# Shaping a minibinder for a Roadblock/LAMTOR2 protein

The target is a Roadblock/LAMTOR2 domain-containing protein from Nitrososphaerota.

Target sequence: MSLRLDHVGLCNSIISINKNIQSIALINRQGRAVEKVSRPGFTNQFPDYMSEMFFMQCVLQVSMGGDFDEHFGPINYYVSKRDSLTMLTFPMDDHIILVTINKNASPISLARKIVNTINDCQKQSHDA

Starting binder sequence: SNIERRVENILILVKFRLKEAGDDEEEREKSKKEAKKILEEFLKHNGVSDEEIKKIVEEFMKKL

Predicted complex (target, then binder):
């Protein structure tokens, strides 16, 4: 495992922020989940191939959005709000973090806290 | 049709994954095997016959 950043520690820090966070997936550039953490009782209701297609779609979204970083600055996060769930996407250098939260949760306040947690973990990795 | 559009979407995603793999032949081979599985499961889920699945998968794999 080539780990510059503590992936397990990061995922555990994020899920500890708030009870409304249901699951976290750390996804590489090919759309493969390299770490997953879920709240007890959470069950993935999608077939594996659907999850894989969704992860690839998220990576493509981040890749295309990054083309404008020179003009607008780096992307902090995306919010995808559907009737049954809310998903937050957090770009990183070589990965993205996909967070599922309860549909009734406030996505903006949680996203800010998650960005801060990611930034803090990245600063610790750089300093170490 | 809806199935044809969705197969085209799968192709777009797989080609992007292959582009991200670049010259990593192990990752490219893995991605192609997974693409075949993804397409087969999608078509099966949508009620496509085994004979039609074989034809669609063969044509799809040629585009990779």
């Amino acid at each position: 495992m080539s780990l510059r950043l503590d992936h397990v520690g990061l995922c555990n820090s994020i899920i500890s922020i708030n009870k409304n966070i249901q699951s976290i997936a750390l996804i590489n550039r090919q759309g493969r989940a390299v770490e997953k953490v879920s709240r007890p009782g959470f069950t993935n209701q999608f077939p594996d191939y659907m999850s894989e297609m969704f992860f690839m779609q998220c990576v493509l979204q981040v890749s295309m959005g990054g083309d404008f970083d020179e003009h607008f600055g780096p992307i902090n996060y995306y919010v995808s709000k559907r009737d049954s769930l809310t998903m937050l996407t957090f770009p990183m250098d070589d990965h993205i973090i996909l967070v599922t939260i309860n549909k009734n949760a406030s996505p903006i306040s949680l996203a800010r806290k998650i960005v801060n947690t990611i930034n803090d973990c990245q600063k610790q990795s750089h300093d170490a | 049709s809806n199935i044809e559009r969705r197969v085209e979407n799968i192709l777009i995603l797989v080609k992007f994954r292959l582009k991200e793999a670049g010259d990593d032949e192990e990752e490219r081979e893995k991605s192609k095997k997974e693409a075949k599985k993804i397409l087969e499961e999608f078509l099966k889920h949508n009620g496509v016959s085994d004979e039609e699945i074989k034809k669609i998968v063969e044509e799809f794999m040629k585009k990779l």

All structures and binding outcomes here are computed predictions, not measurements.

## 1. Ser31Pro

Ser31, in the binder's second helix, hydrogen-bonds to target Arg32. What happens if it becomes proline?

The mutant is less likely to bind, by the model, so the starting design remains the incumbent. No reliable pose emerges. Proline lacks the hydroxyl and probably also disturbs the helix.

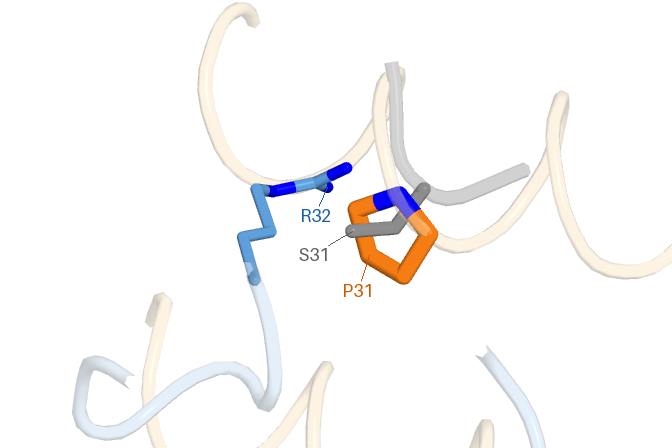
Ser31Pro overlaid on the earlier pose near target Arg32, with the old side chain gray, the new one orange and the target blue. Throughout, dashed lines are the polar contacts of just the one model drawn; the text follows the consensus of the predictions, so the two can differ.

## 2. Glu34Arg and Ile38Asn

On the same helix, Glu34 forms a salt bridge with target Arg32 and lies near target Glu52, while Ile38 rests against target Glu52 and Met53. How do arginine at 34 and asparagine at 38 fare?

By the score, the pair is inferior to the incumbent. Its placement is uncertain; repulsion from Arg32 or loss of nonpolar packing could be responsible.

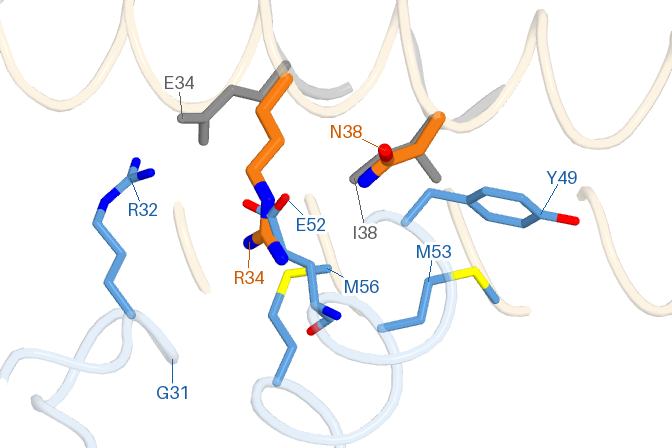
Glu34Arg and Ile38Asn overlaid on the earlier pose, near target Arg32, Glu52 and Met53.

## 3. Phe16Asn and His45Asp

Phe16, in the binder's first helix, covers target Val59, Leu60 and Ser63, and His45, in the second, grazes target Tyr49. What do asparagine at 16 and aspartate at 45 do?

The model finds this mutant more likely to bind, and it becomes the incumbent. Asn16 touches only Leu60, Asp45 lies against Tyr49 and hydrogen-bonds to it, and binder Ile38 loses contact with target Glu52. The new bond may help, though this mutant cannot separate the two replacements.

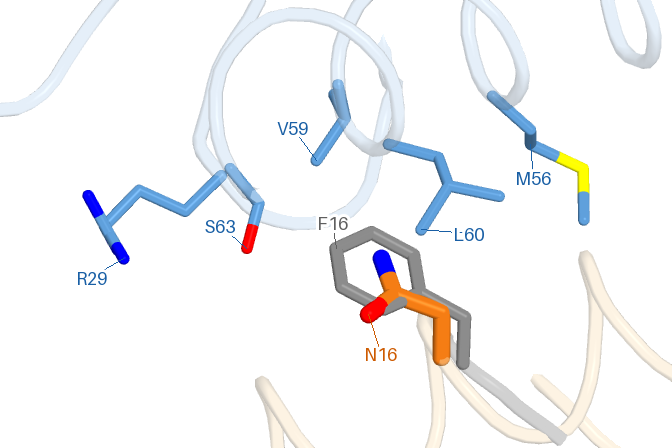
Phe16Asn beside target Val59, Leu60 and Ser63.

## 4. Glu20Trp and Asp45Trp

Binder Glu20 makes a salt bridge with target Arg29 and a backbone hydrogen bond with target Gln30, while Asp45 bonds to target Tyr49. What if both become tryptophan?

The result is far inferior by the score. Trp20 keeps the backbone bond and leans on Arg29, and Trp45 touches target Pro47 and Tyr49. Ring packing apparently cannot repay the lost salt bridge and Tyr49 hydrogen bond.

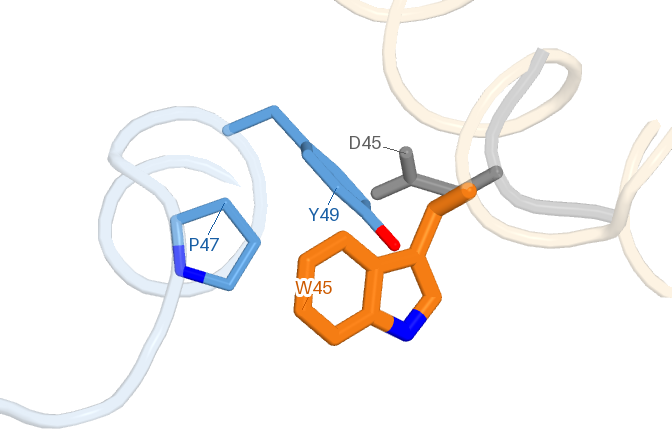
Asp45Trp beside target Pro47 and Tyr49.

## 5. Arg17Gln and Asp45Tyr

Binder Arg17 hydrogen-bonds to the backbone of target Gln30 and touches target Met56 and the similarly charged Arg32. What follows if it becomes glutamine while Asp45, the partner of target Tyr49, becomes tyrosine?

Binding is less likely, by the model. Gln17 keeps the Gln30 and Met56 contacts but leaves Arg32. Tyr45 meets target Pro47, Tyr49 and Met50 without a hydrogen bond, a loss that may outweigh any relief from repulsion.

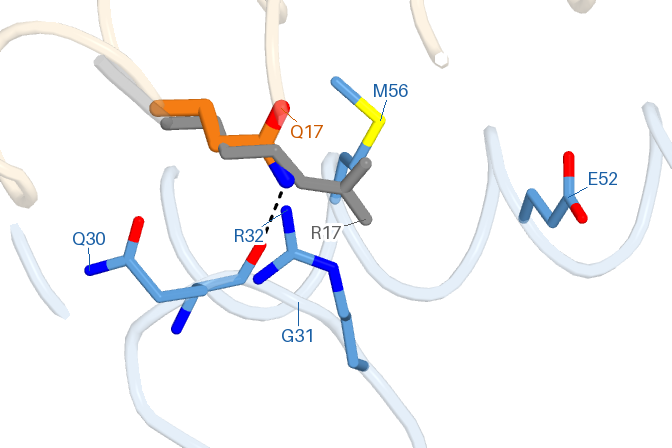
Arg17Gln among target Gln30, Arg32 and Met56.

## 6. Asp45Leu

How does the incumbent respond when Asp45, hydrogen-bonded to target Tyr49, alone becomes leucine?

This mutant is far inferior by the score and has no dependable pose. Like tryptophan and tyrosine, leucine lacks a carboxylate, which suggests that a short hydrogen-bond acceptor suits this spot.

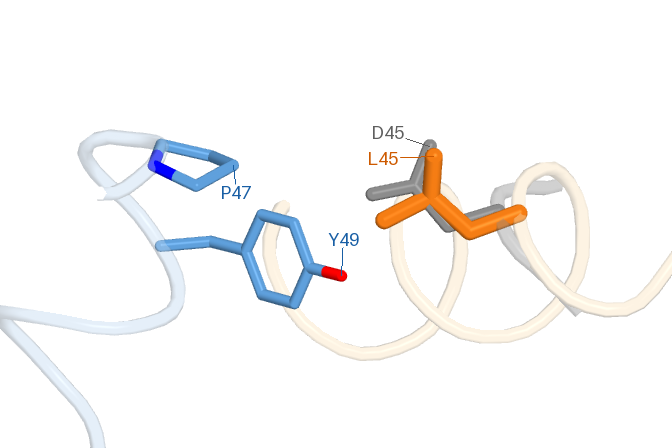
Asp45Leu overlaid on the earlier pose, near target Pro47 and Tyr49.

## 7. Glu34Thr and Asp45Trp

Binder Glu34 and Asp45 engage target Arg32 and Tyr49, respectively. What comes of threonine at 34 with tryptophan at 45?

The model rates the mutant far less likely to bind and cannot place it with confidence. Both acidic groups are gone, and either loss could matter.

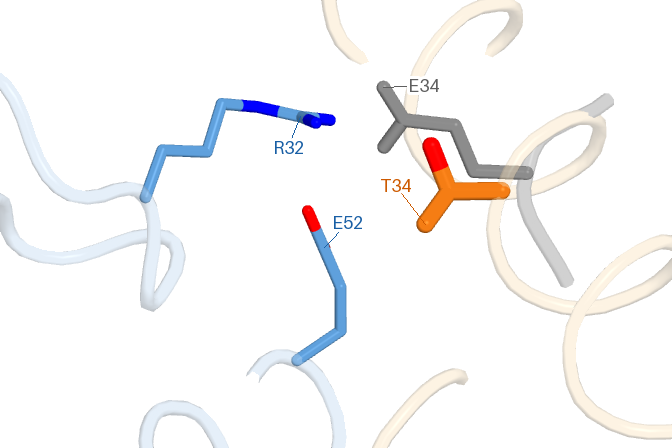
Glu34Thr overlaid on the earlier pose, near target Arg32 and Glu52.

## 8. Leu13Glu and Glu34Gln

Leu13, in the binder's first helix, nestles against target Met56, Gln57 and Leu60. What if it becomes glutamate while Glu34, paired with target Arg32, becomes glutamine?

By the score, this mutant is far inferior, and its contacts are unresolved. A charge on a largely nonpolar patch is probably costly, as is neutralizing a salt bridge, but their shares are unknown.

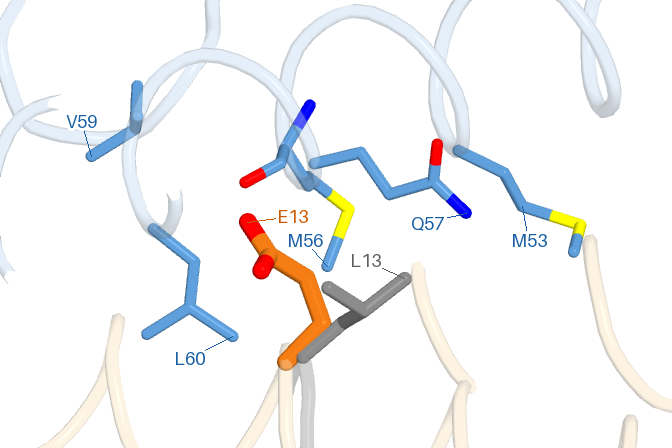
Leu13Glu overlaid on the earlier pose, near target Met56, Gln57 and Leu60.

## 9. Glu27Gly

Glu27, early in the binder's second helix, touches target Gln30 and forms another salt bridge with target Arg32. How does glycine do here?

It makes binding far less likely, by the model, with no trustworthy pose. Glycine removes the charge and may loosen the helix too.

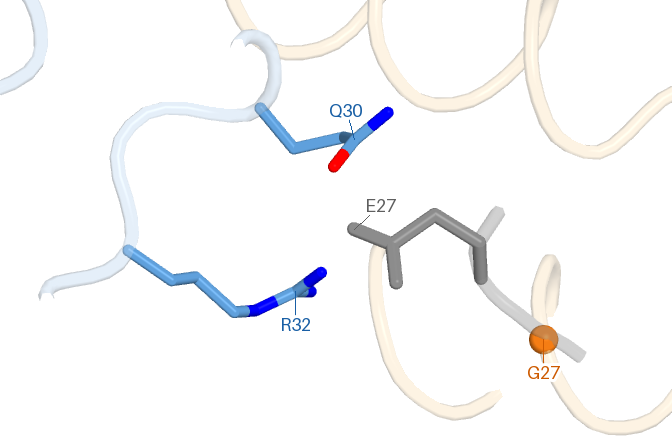
Glu27Gly beside target Gln30 and Arg32.

## 10. Glu34Val

What happens when binder Glu34, the salt-bridge partner of target Arg32, becomes valine with no other replacement?

The mutant is far inferior by the score, and its position is uncertain. Every mutant that removes this acid fares poorly, pointing to the charge pair, although valine's weak helix preference may contribute.

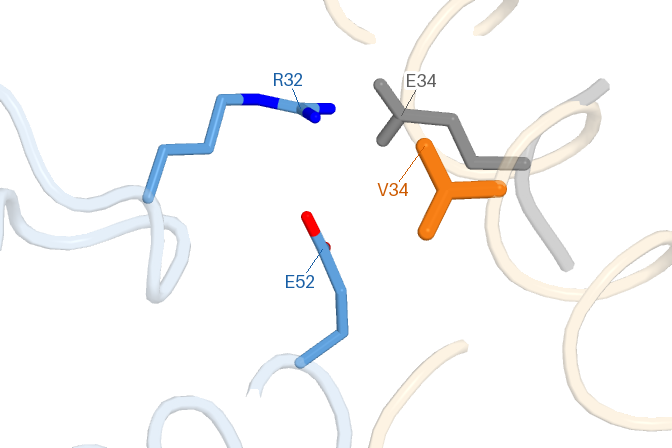
Glu34Val overlaid on the earlier pose, near target Arg32 and Glu52.

## 11. Ile38Arg

In the incumbent, Ile38 sits against target Tyr49 and Met53. What does arginine do in its place?

According to the model, this mutant is far less likely to bind. No convincing pose appears. As with asparagine earlier, a polar group seems ill suited to this aromatic and methionine surface.

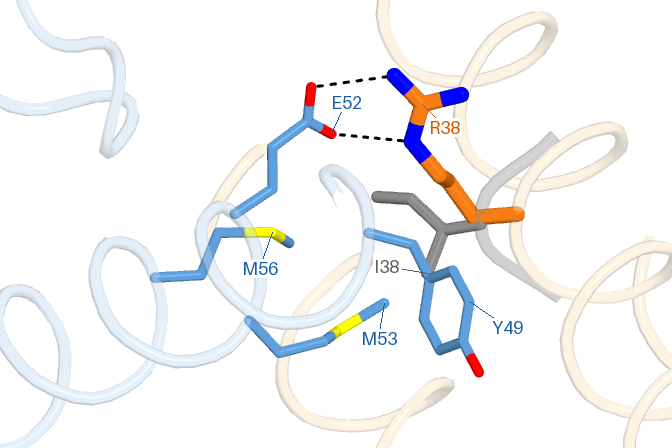
Ile38Arg among target Tyr49, Glu52, Met53 and Met56.

## 12. Ile38Met

And if the same Ile38, next to target Tyr49 and Met53, becomes methionine?

The mutant is superior by the score and takes over as incumbent. Met38 leaves Tyr49 and contacts target Glu52, Met53 and Met56, while binder Arg17 gains contact with Glu52. A flexible, nonpolar chain plausibly preserves the packing while reaching farther.

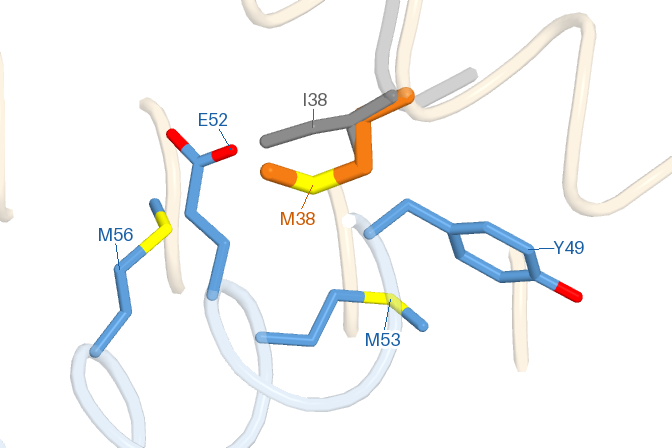
Ile38Met among target Tyr49, Glu52, Met53 and Met56.

## 13. Arg17Phe and Phe42Leu

Binder Arg17 now bonds to the backbone of target Gln30 and Gly31 and forms a salt bridge with target Glu52. Binder Phe42 rests on target Tyr49. How do phenylalanine at 17 and leucine at 42 compare?

Together they leave the design far less likely to bind, by the model, and without a credible pose. Lost polar bonds at 17, lost aromatic packing at 42, or both may explain it.

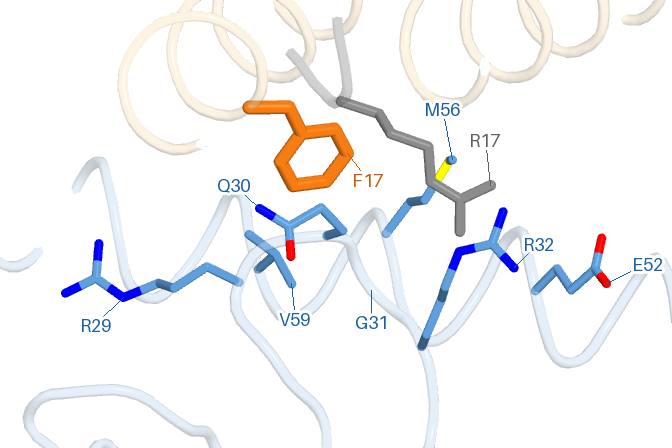
Arg17Phe among target Gln30, Gly31, Arg32 and Glu52.

## 14. Asn16Phe

Binder Asn16 touches only target Leu60. What does restoring phenylalanine do?

The reversal is inferior by the score. Phe16 again covers target Val59, Leu60 and Ser63, but binder Met38 loses target Met56. The ring may shift the fit elsewhere, though the contacts give no firm explanation.

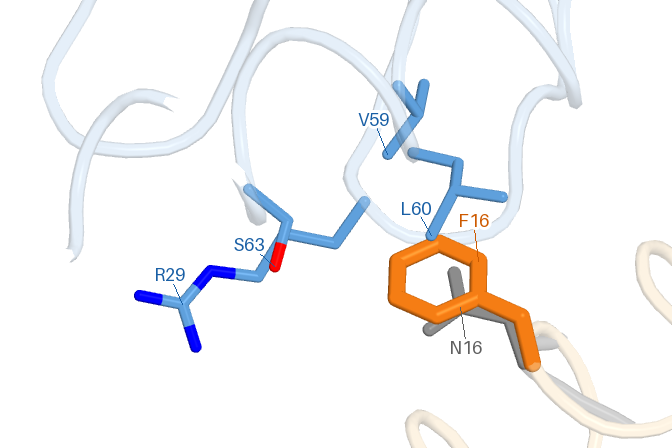
Asn16Phe beside target Val59, Leu60 and Ser63.

## 15. Lys30Arg

Binder Lys30 lies against target Arg32 despite their shared positive charge. Does arginine there make a difference?

The model judges this mutant less likely to bind. Arg30 has the same contact and the same charge, so the contacts do not explain the drop.

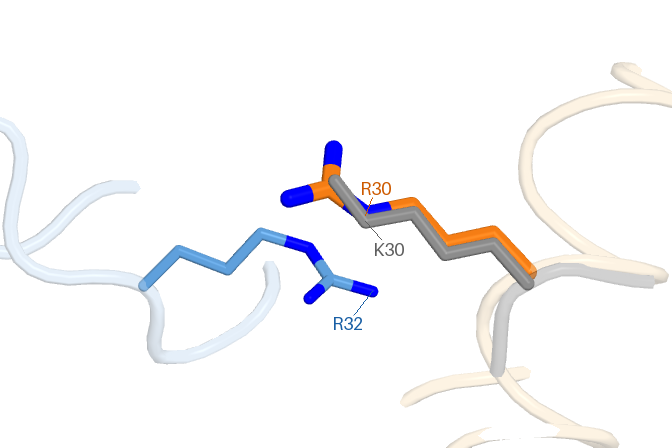
Lys30Arg beside target Arg32.

## 16. Lys37Arg and Met38Ile

Lys37, in the binder's second helix, has no lasting target contact, while Met38 touches target Glu52, Met53 and Met56. What if 37 becomes arginine and 38 returns to isoleucine?

Superior by the score, this mutant becomes the incumbent. Arg37 forms a salt bridge with Glu52, and Ile38 contacts target Tyr49, Glu52 and Met53. Binder Arg17 lets go of Glu52, and binder Ser31 loses its hydrogen bond to target Arg32. Only Arg37 distinguishes this design from mutant 3, so its salt bridge is the likely source of the gain.

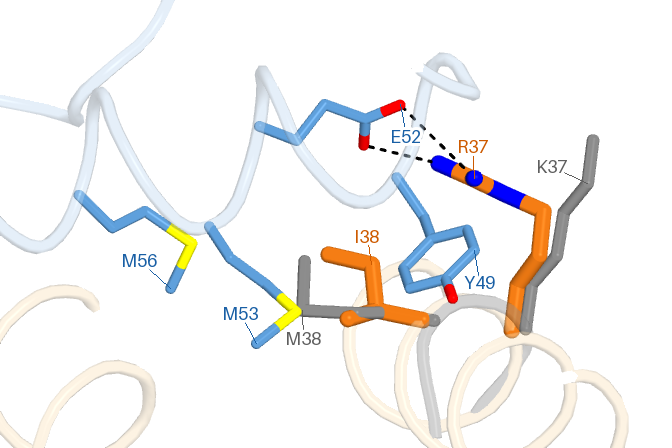
Lys37Arg and Met38Ile among target Tyr49, Glu52, Met53 and Met56.

## What this target wants

Mutant 16 is the best design overall, far superior to the start by the score. It carries Phe16Asn, Lys37Arg and His45Asp.

Final binder sequence: SNIERRVENILILVKNRLKEAGDDEEEREKSKKEAKRILEEFLKDNGVSDEEIKKIVEEFMKKL

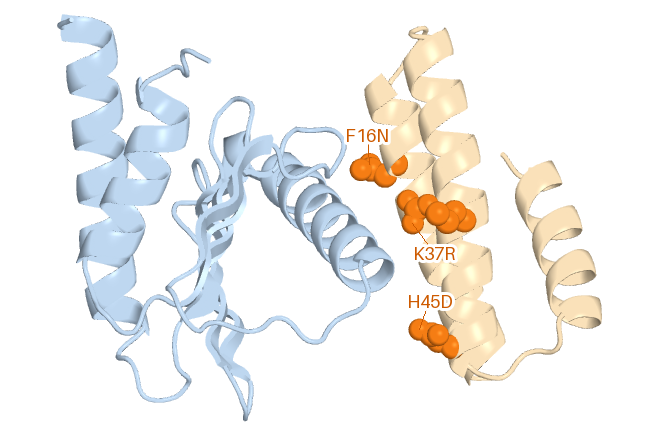
The final complex, with the target pale blue, the binder pale orange and the side chains that differ from the start as orange spheres.

The predictions favor acids facing the target's arginine-bearing loop: binder Glu27 and Glu34 for Arg32, and possibly Glu20 for Arg29. Binder Arg17 bonds to that loop's backbone, though it, like Glu20, is never replaced alone.

Along the target's helical surface, they favor nonpolar packing around Met53 and Met56, supplied by binder Ile10, Leu13 and isoleucine or methionine at 38. Polar residues complete the fit: binder Arg37 pairs with target Glu52, Asn16 is preferred over phenylalanine beside target Leu60, and Asp45 hydrogen-bonds to target Tyr49, which binder Glu41 and Phe42 also touch.

The predictions discourage removing the acids that face the loop, putting charge into the nonpolar patch, trading Asp45 for hydrophobic bulk, lengthening Lys30 to arginine, and placing glycine at 27 or proline at 31 in the binder's second helix.